Mutations in a minibinder against a Psychrosphaera DUF413 domain-containing protein

Target sequence: MENISVGKYTYFDDQNFPHGFRRSGIFTIKEAELLETYGQTLLGLEKHTYEPINQDEALFQKAILGEAESNSFAVRTWRKYRAAIASKSEKIFMSAHSGDSLVTNQE

Starting binder, 90 residues: SDKFKAAKKYLEERIQVDGNIEAEVGVHDNLLNLFVFTKKGEEAQIQLVEEEEDGEIYYELSETGKEYLDLDEAVDEMLKLFREFVKKHQ

In silico complex, binder last:
């Protein structure tokens, strides 16, 4: 695991994942754990509300902003998370399918 | 993967539960999930992850960390873990 600071609180995104990351069915258990444990820090790095304290945090920040290349587990997971959010916004706008349940087998 | 869609059907035919237990199988990209819930709110997520390394495809069972080259063997282990959960929580 990269040297990323643990968030002060467990990270949740009830707006986009009302049943949590694990029950969404789109993350591995390791990815969901990363988001829960580090998501507050990763969000702070992305939004510049938390200053990096080491090279791994700085690289994450630059990579997410398109200023550097990284294929770290944290970067890949955060991009997957952001892509999933973007897909949900597009679905809401398009109204493209019958009902959603994050715990049902839809795909 | 198409193999995971077949595995999903195989699991669904064999995880018939009644009463206190609910179970669902989901396939998404390289993930095969078996979600299990009790009416008391106890839960398990039994997950296979399809991975590729150096052109070789293998399957990791997240709960145990064990890796399998044979999908059928991995899926049978998922069933074993499911049955253990059901037995333990009934």
């Amino acid at each position: 695991m990269e040297n990323i600071s643990v968030g002060k609180y467990t990270y949740f995104d009830d707006q986009n994942f009302p049943h949590g990351f694990r029950r969404s069915g789109i993350f591995t258990i390791k990815e969901a754990e990363l988001l829960e444990t580090y998501g507050q820090t990763l969000l702070g790095l992305e939004k510049h509300t938390y200053e990096p304290i080491n090279q791994d945090e700085a690289l994450f920040q630059k990579a997410i902003l398109g200023e550097a290349e990284s294929n770290s587990f944290a970067v890949r997971t955060w991009r997957k998370y952001r892509a999933a959010i973007a897909s949900k916004s597009e679905k809401i706008f398009m109204s493209a399918h019958s009902g959603d349940s994050l715990v049902t087998n839809q795909e | 993967s198409d193999k995971f869609k077949a595995a999903k059907k195989y699991l669904e035919e064999r995880i018939q539960v009644d009463g206190n237990i609910e179970a669902e199988v989901g396939v998404h990209d390289n993930l095969l999930n078996l979600f299990v819930f009790t009416k008391k709110g106890e839960e398990a997520q039994i997950q296979l992850v399809e991975e590729e390394e150096d052109g070789e495809i293998y399957y990791e069972l997240s709960e145990t960390g064990k890796e399998y080259l044979d999908l059928d063997e991995a899926v049978d282990e998922m069933l074993k873990l499911f049955r253990e959960f059901v037995k333990k929580h009934q």

The site on the DUF413 protein was a loop, Gly25 to Thr28, flanked by the helical residues Arg22, Arg23, Ile29 and Lys30. The binder faced it mainly with β-strands. Binder His28, Leu31 and Val49 lay against the loop, while Phe35, Phe37 and Glu43 met target Arg23. Binder Gln45, Gln47 and Ser62 surrounded target Ile29, with both glutamines also hydrogen bonding to the target backbone.

All structures and binding changes here came from computer predictions, not measurements. Each trial mutated the parent, meaning the best binder up to that point.

Trial 1. Once p.Asn33Asp, p.Phe35Tyr and p.Ser62Ile were introduced, the predicted interaction weakened. In the parent, Asn33 grazed target Gly25, Phe35 rested against target Arg23, and Ser62 met target Ile29. The variant could not be placed reliably, so the effects of the new charge, hydroxyl and branched side chain could not be separated. The starting design remained the parent.

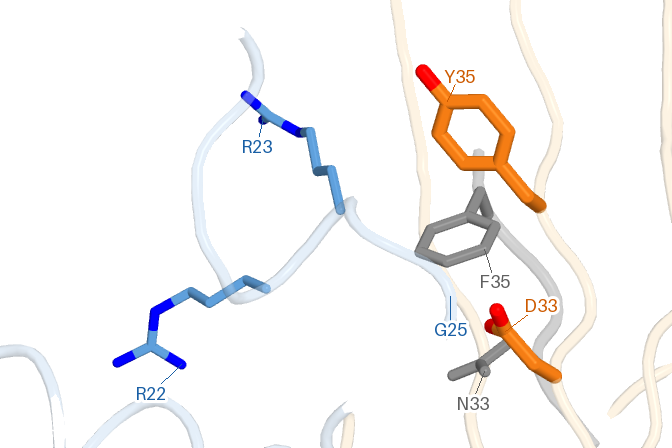
Binder p.Phe35Tyr and p.Asn33Asp near target Arg22, Arg23 and Gly25, with old side chains gray, new ones orange and target residues blue. The close-ups each come from a single predicted structure, whose polar contacts are dashed; a bond that most other predictions lack is treated as absent in the text.

Trial 2. Due to p.Phe37Asp and p.Leu61Asn, the modelled interaction was reinforced. On binder strand 2, Phe37 had leaned on target Arg23, whereas Asp37 formed a salt bridge with it. Binder position 61 made no lasting contact in either form. Charge pairing was the likelier cause, although the mutations came together and the binder also shifted on the target. Both were carried forward.

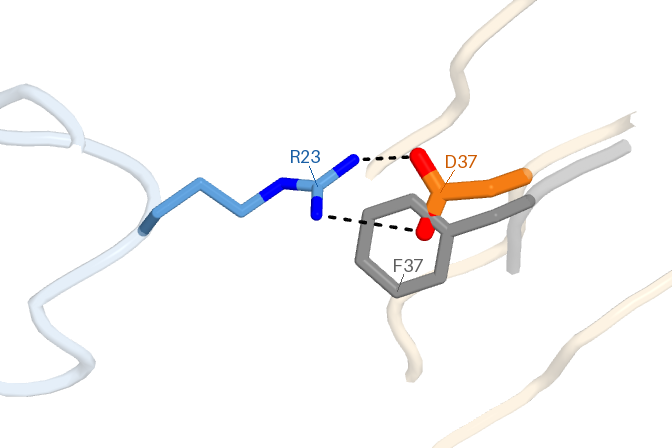
Binder p.Phe37Asp beside target Arg23.

Trial 3. The p.Glu63Asn variant was predicted to bind more avidly than the parent. Glu63, in a binder loop, had no stable target partner, and Asn63 only brushed target Ile29. So light a contact did not readily explain the gain. The mutation was kept.

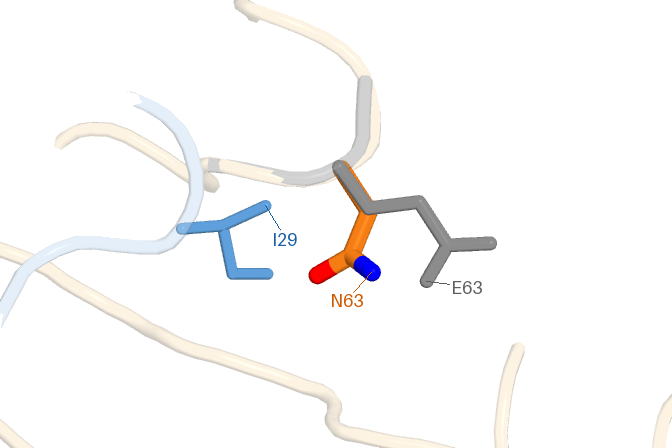
Binder p.Glu63Asn beside target Ile29.

Trial 4. The variant with p.Glu24Ala and p.Gln47Asn engaged the target far less strongly than the parent in the prediction. Binder Glu24 had no regular target contact, but Gln47, on strand 3, had hydrogen bonded to the backbone of target Phe27 and Ile29. No dependable complex emerged. Asparagine keeps the amide but is one methylene shorter, and may have fallen short of that backbone. Neither mutation was kept.

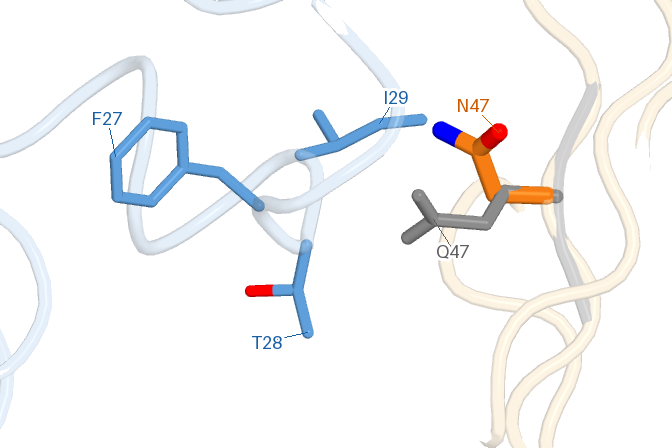
Binder p.Gln47Asn with target Phe27, Thr28 and Ile29.

Trial 5. The bottom line on p.Gln45His and p.Val49Ile was improved predicted binding. On binder strand 3, His45 lay against target Ile29 as the glutamine had, while Ile49 settled onto target Thr28, which valine had scarcely reached. The extra carbon plausibly filled a gap, but neither mutation was tested alone. Both entered the parent.

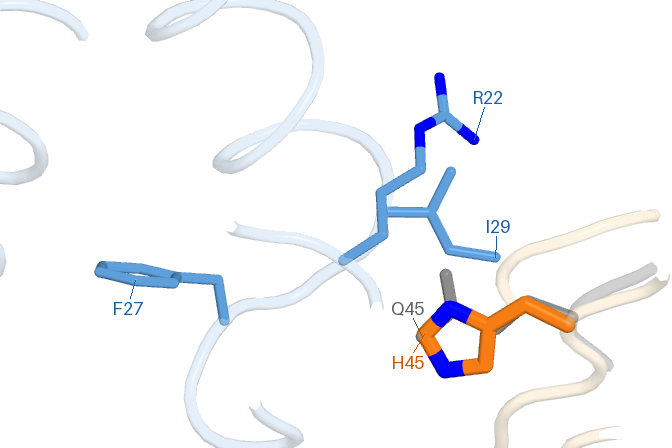
Binder p.Gln45His with target Arg22, Phe27 and Ile29.

Trial 6. With p.Arg14Gln, p.Ser62Ala and p.Gly65Asp in place, the computed interaction strengthened. Asp65, on binder strand 5, made a salt bridge to target Lys30 where glycine had offered no side chain. Binder Ala62 preserved the contact with target Ile29, and position 14, in the binder's first helix, stayed out of the interface. The new charge pair was the most visible explanation, though it was not isolated. All three were retained.

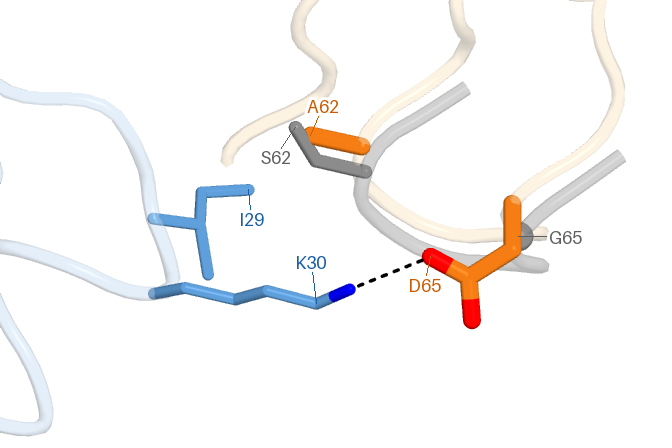
Binder p.Ser62Ala and p.Gly65Asp with target Ile29 and Lys30.

Trial 7. After p.Glu43Asn and p.Asp65Glu, the predicted interaction was essentially undisturbed. Binder position 43 lost its salt bridge to target Arg23, while the longer Glu65 still paired with target Lys30. Binder Asp37 may have been partner enough for the arginine, although opposing effects could also have cancelled. The parent was left unchanged.

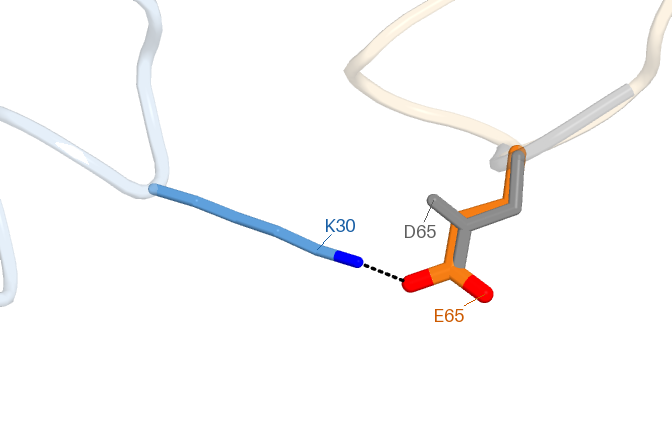
Binder p.Asp65Glu beside target Lys30.

Trial 8. The variant carrying p.Phe35Ile and p.Glu60Asp was expected to bind far less avidly than the parent. Binder Phe35 had spanned target Arg22 and Arg23, but isoleucine reached only Arg23, and binder position 60 lost a faint contact with target Lys30. The binder moved, breaking the hydrogen bond from its Asn33 to the target Gly25 backbone and parting its Leu31 and His45 from target Thr28 and Ile29, respectively. Both mutations were dropped.

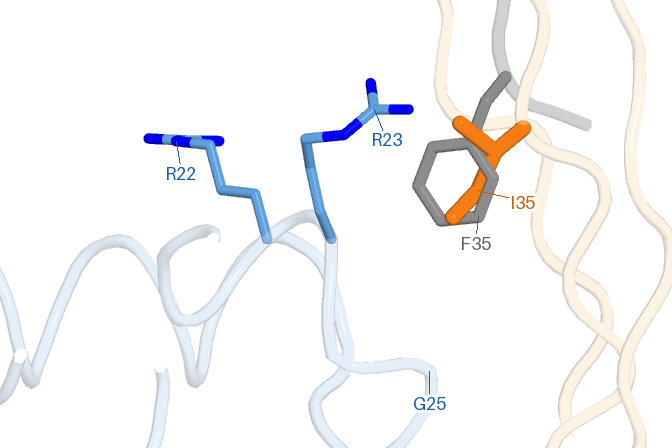
Binder p.Phe35Ile with target Arg22, Arg23 and Gly25.

Trial 9. The variant with p.Leu31Phe, p.His45Leu and p.Asp65Gly was modelled as engaging the target much less strongly than the parent. Binder Leu31 had nestled against target Ile26, Phe27 and Thr28, and binder His45 against target Ile29. No credible arrangement was found for the variant. Glycine could not keep the salt bridge to target Lys30, but altered packing may also have contributed. None was retained.

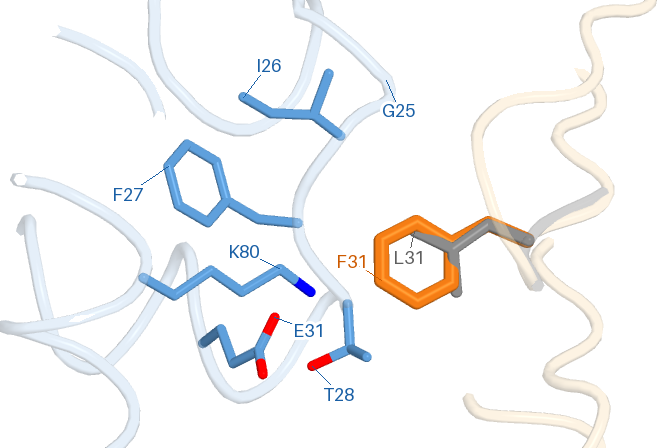
Binder p.Leu31Phe with target Gly25, Ile26, Phe27 and Thr28.

Trial 10. For p.Phe35Leu, the result was much poorer predicted binding, and the parent stood. Binder Leu35 held target Arg23 but not Arg22. Binder His45 gained a hydrogen bond to the target Arg22 backbone, yet Asn33 and Ala62 let go of target Gly25 and Ile29. Hydrophobicity alone was apparently insufficient: a broad, flat ring probably covered the long arginine side chains better than a branched group did.

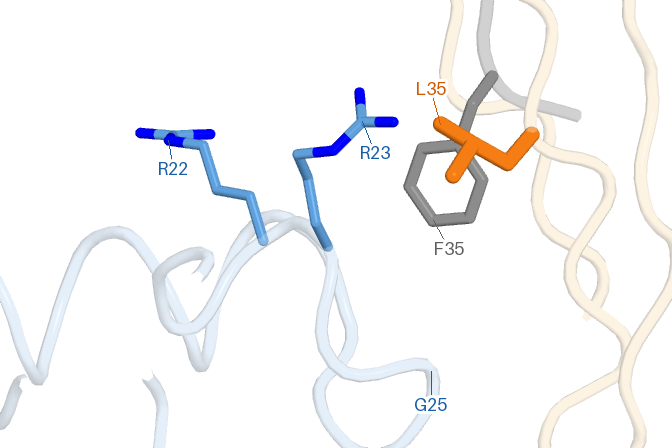
Binder p.Phe35Leu with target Arg22, Arg23 and Gly25.

Trial 11. Once p.Gln47Val was introduced, the predicted interaction weakened sharply, leaving no trustworthy placement. Besides bonding to the target backbone, binder Gln47 had fitted against target Thr28 and Ile29. Valine's short side chain cannot hydrogen bond, so this single change suggested a need for glutamine's reach, its amide, or both. It was discarded.

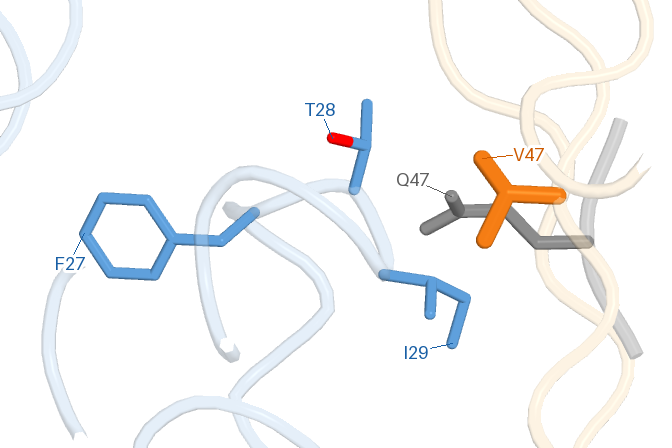
Binder p.Gln47Val with target Phe27, Thr28 and Ile29.

Trial 12. Due to p.His28Leu, the modelled interaction was undermined. On binder strand 1, histidine and leucine both sat against target Ile26, so the contacts did not explain the loss. The ring's shape or polarity may have suited this edge of the site better. His28 stayed in the parent.

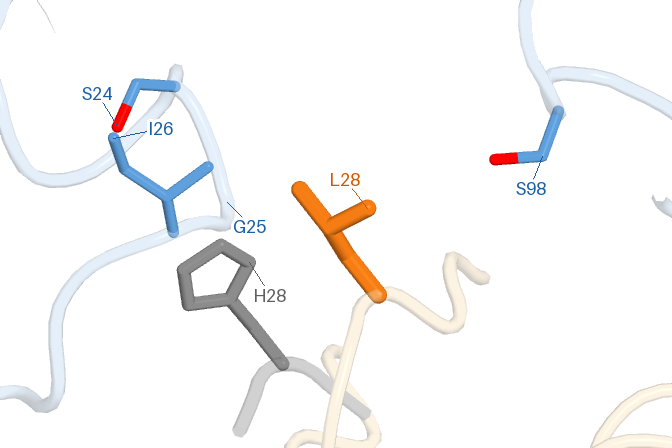
Binder p.His28Leu with target Ser24, Gly25, Ile26 and Ser98.

Trial 13. The variant with p.Phe35Gln and p.Glu60Asp was predicted to bind far less avidly than the parent. Binder Gln35 only skimmed target Arg22 and Arg23, and Asp60 missed target Lys30. Binder His45 picked up contacts with both arginines, but Asn33 and Ala62 again lost their target partners. The resemblance to trial 10 pointed to the missing ring, without clearing Asp60. Neither mutation was kept.

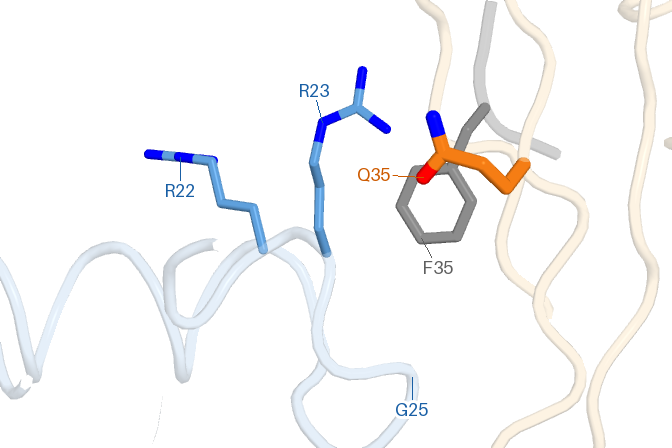
Binder p.Phe35Gln with target Arg22, Arg23 and Gly25.

Trial 14. With p.Gln47Gly and p.Asn63Met, the binder was computed to engage the target much less strongly than the parent, and its position became uncertain. Glycine removed the side chain that had bonded to the backbone of target Phe27 and Ile29. Binder Asn63 had merely grazed target Ile29, making the glutamine's loss the more probable cause. Both were set aside.

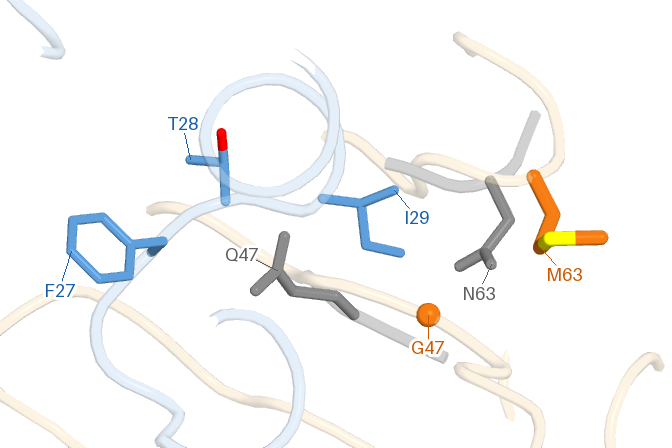
Binder p.Gln47Gly and p.Asn63Met with target Phe27, Thr28 and Ile29.

Trial 15. The net result of p.Asp37Tyr and p.Gln47Glu was much poorer predicted binding, with no reliable complex. Tyrosine could not replace the salt bridge to target Arg23. Glutamate matches glutamine in length, but its carboxylate cannot donate a hydrogen bond, which probably suited the backbone of target Phe27 and Ile29 poorly. Either could have been responsible, and neither was kept.

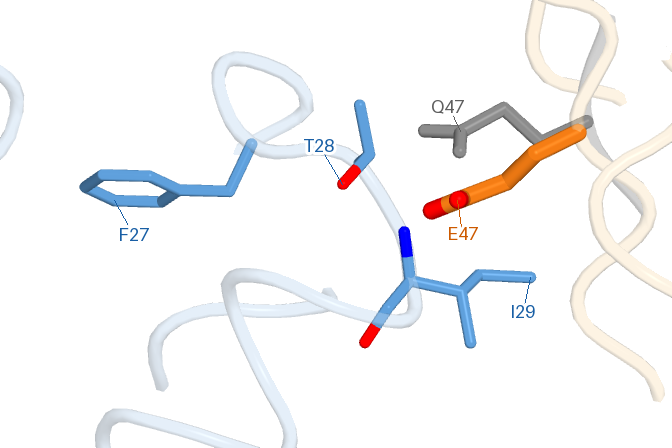
Binder p.Gln47Glu with target Phe27, Thr28 and Ile29.

Trial 16. Once p.His45Phe and p.Ile49Ala were made, the computed interaction weakened greatly. The parent's His45 and Ile49 had rested on target Ile29 and Thr28, respectively, and the variant could not be positioned with confidence. Alanine may have left a gap over the threonine, or the larger, nonpolar ring may have fitted badly. The parent was unchanged.

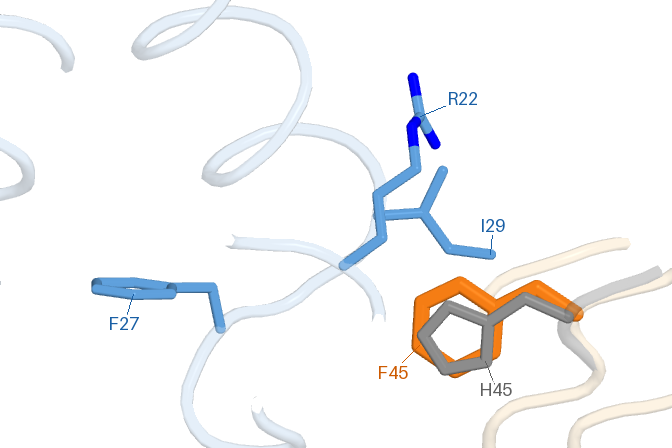
Binder p.His45Phe with target Arg22, Phe27 and Ile29.

Trial 17. Owing to p.His28Asn and p.Leu31Phe, the predicted interaction was severely undermined. Binder position 28 exchanged target Ile26 for Gly25. Binder Phe31 kept leucine's contacts and also reached target Gly25, whose backbone lost its hydrogen bond with binder Asn33. Crowding around the glycine was a possible reason why touching more of the loop did not help. Both mutations were dropped.

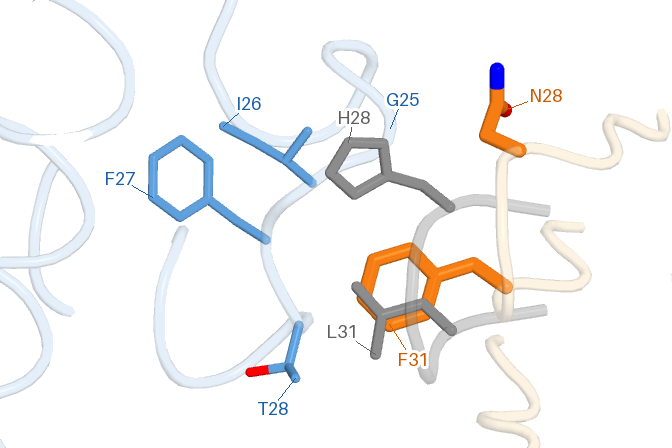
Binder p.Leu31Phe and p.His28Asn with target Gly25 through Thr28.

Trial 18. The variant with p.His28Phe, p.Asn33Arg and p.Asp37Val was expected to bind far less avidly than the parent. The original residues had supplied packing against target Ile26, a hydrogen bond to target Gly25 and a salt bridge to target Arg23. No convincing complex was obtained, but removing an acid and adding a base near the target's arginines was plausibly unfavorable. None was carried forward.

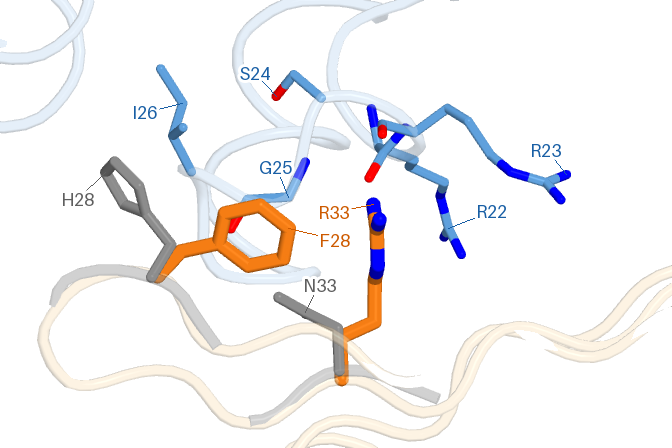
Binder p.His28Phe and p.Asn33Arg with target Arg22 through Ile26.

Trial 19. The p.Asp37Ala variant engaged the target far less strongly than the parent in the prediction. The salt bridge to target Arg23 vanished, and binder Asn33, Phe35 and Ala62 lost their respective contacts with target Gly25, Arg22 and Ile29. This spread from one mutation suggested that the aspartate helped align the wider interface. Asp37 stayed in the parent.

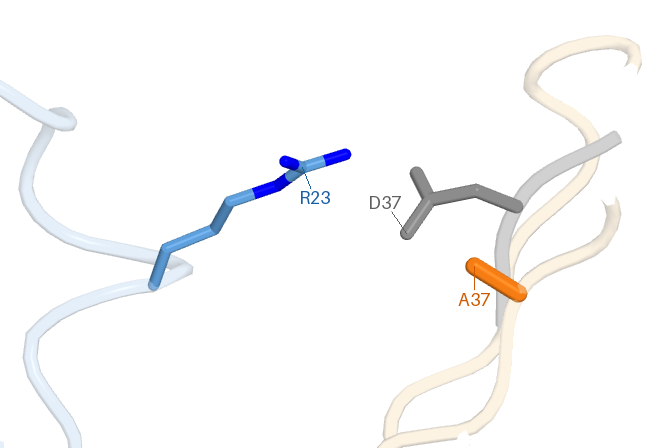
Binder p.Asp37Ala beside target Arg23.

The best design was that of trial 6, predicted to bind far better than the start. It carried p.Arg14Gln, p.Phe37Asp, p.Gln45His, p.Val49Ile, p.Leu61Asn, p.Ser62Ala, p.Glu63Asn and p.Gly65Asp.

Final binder: SDKFKAAKKYLEEQIQVDGNIEAEVGVHDNLLNLFVDTKKGEEAHIQLIEEEEDGEIYYENANTDKEYLDLDEAVDEMLKLFREFVKKHQ

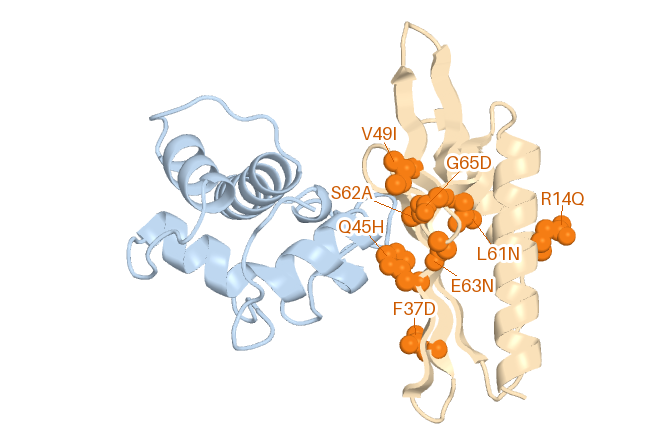
The final complex, with the target pale blue, the binder pale orange and side chains that differ from the start as orange spheres.

The predictions favored a binder that hydrogen bonded to the target loop's backbone and met the basic residues on either side with acids. Single mutations gave the clearest support to binder Gln47, a long amide for the backbone of target Phe27 and Ile29; Phe35, an aromatic ring across target Arg22 and Arg23; and Asp37, an acid for target Arg23. Histidine was also preferred to leucine at binder position 28. Less direct evidence favored Asp or Glu at binder position 65 for target Lys30, binder Asn33 for the target Gly25 backbone, and close packing from binder Leu31, His45, Ile49 and Ala62. Binder Glu43 appeared more dispensable.

The predictions argued against shortening binder Gln47 or removing its amide, replacing Phe35 with a nonaromatic residue, and neutralizing Asp37. Phenylalanine at binder positions 28, 31 or 45 also fared poorly, though it was only tried alongside other mutations.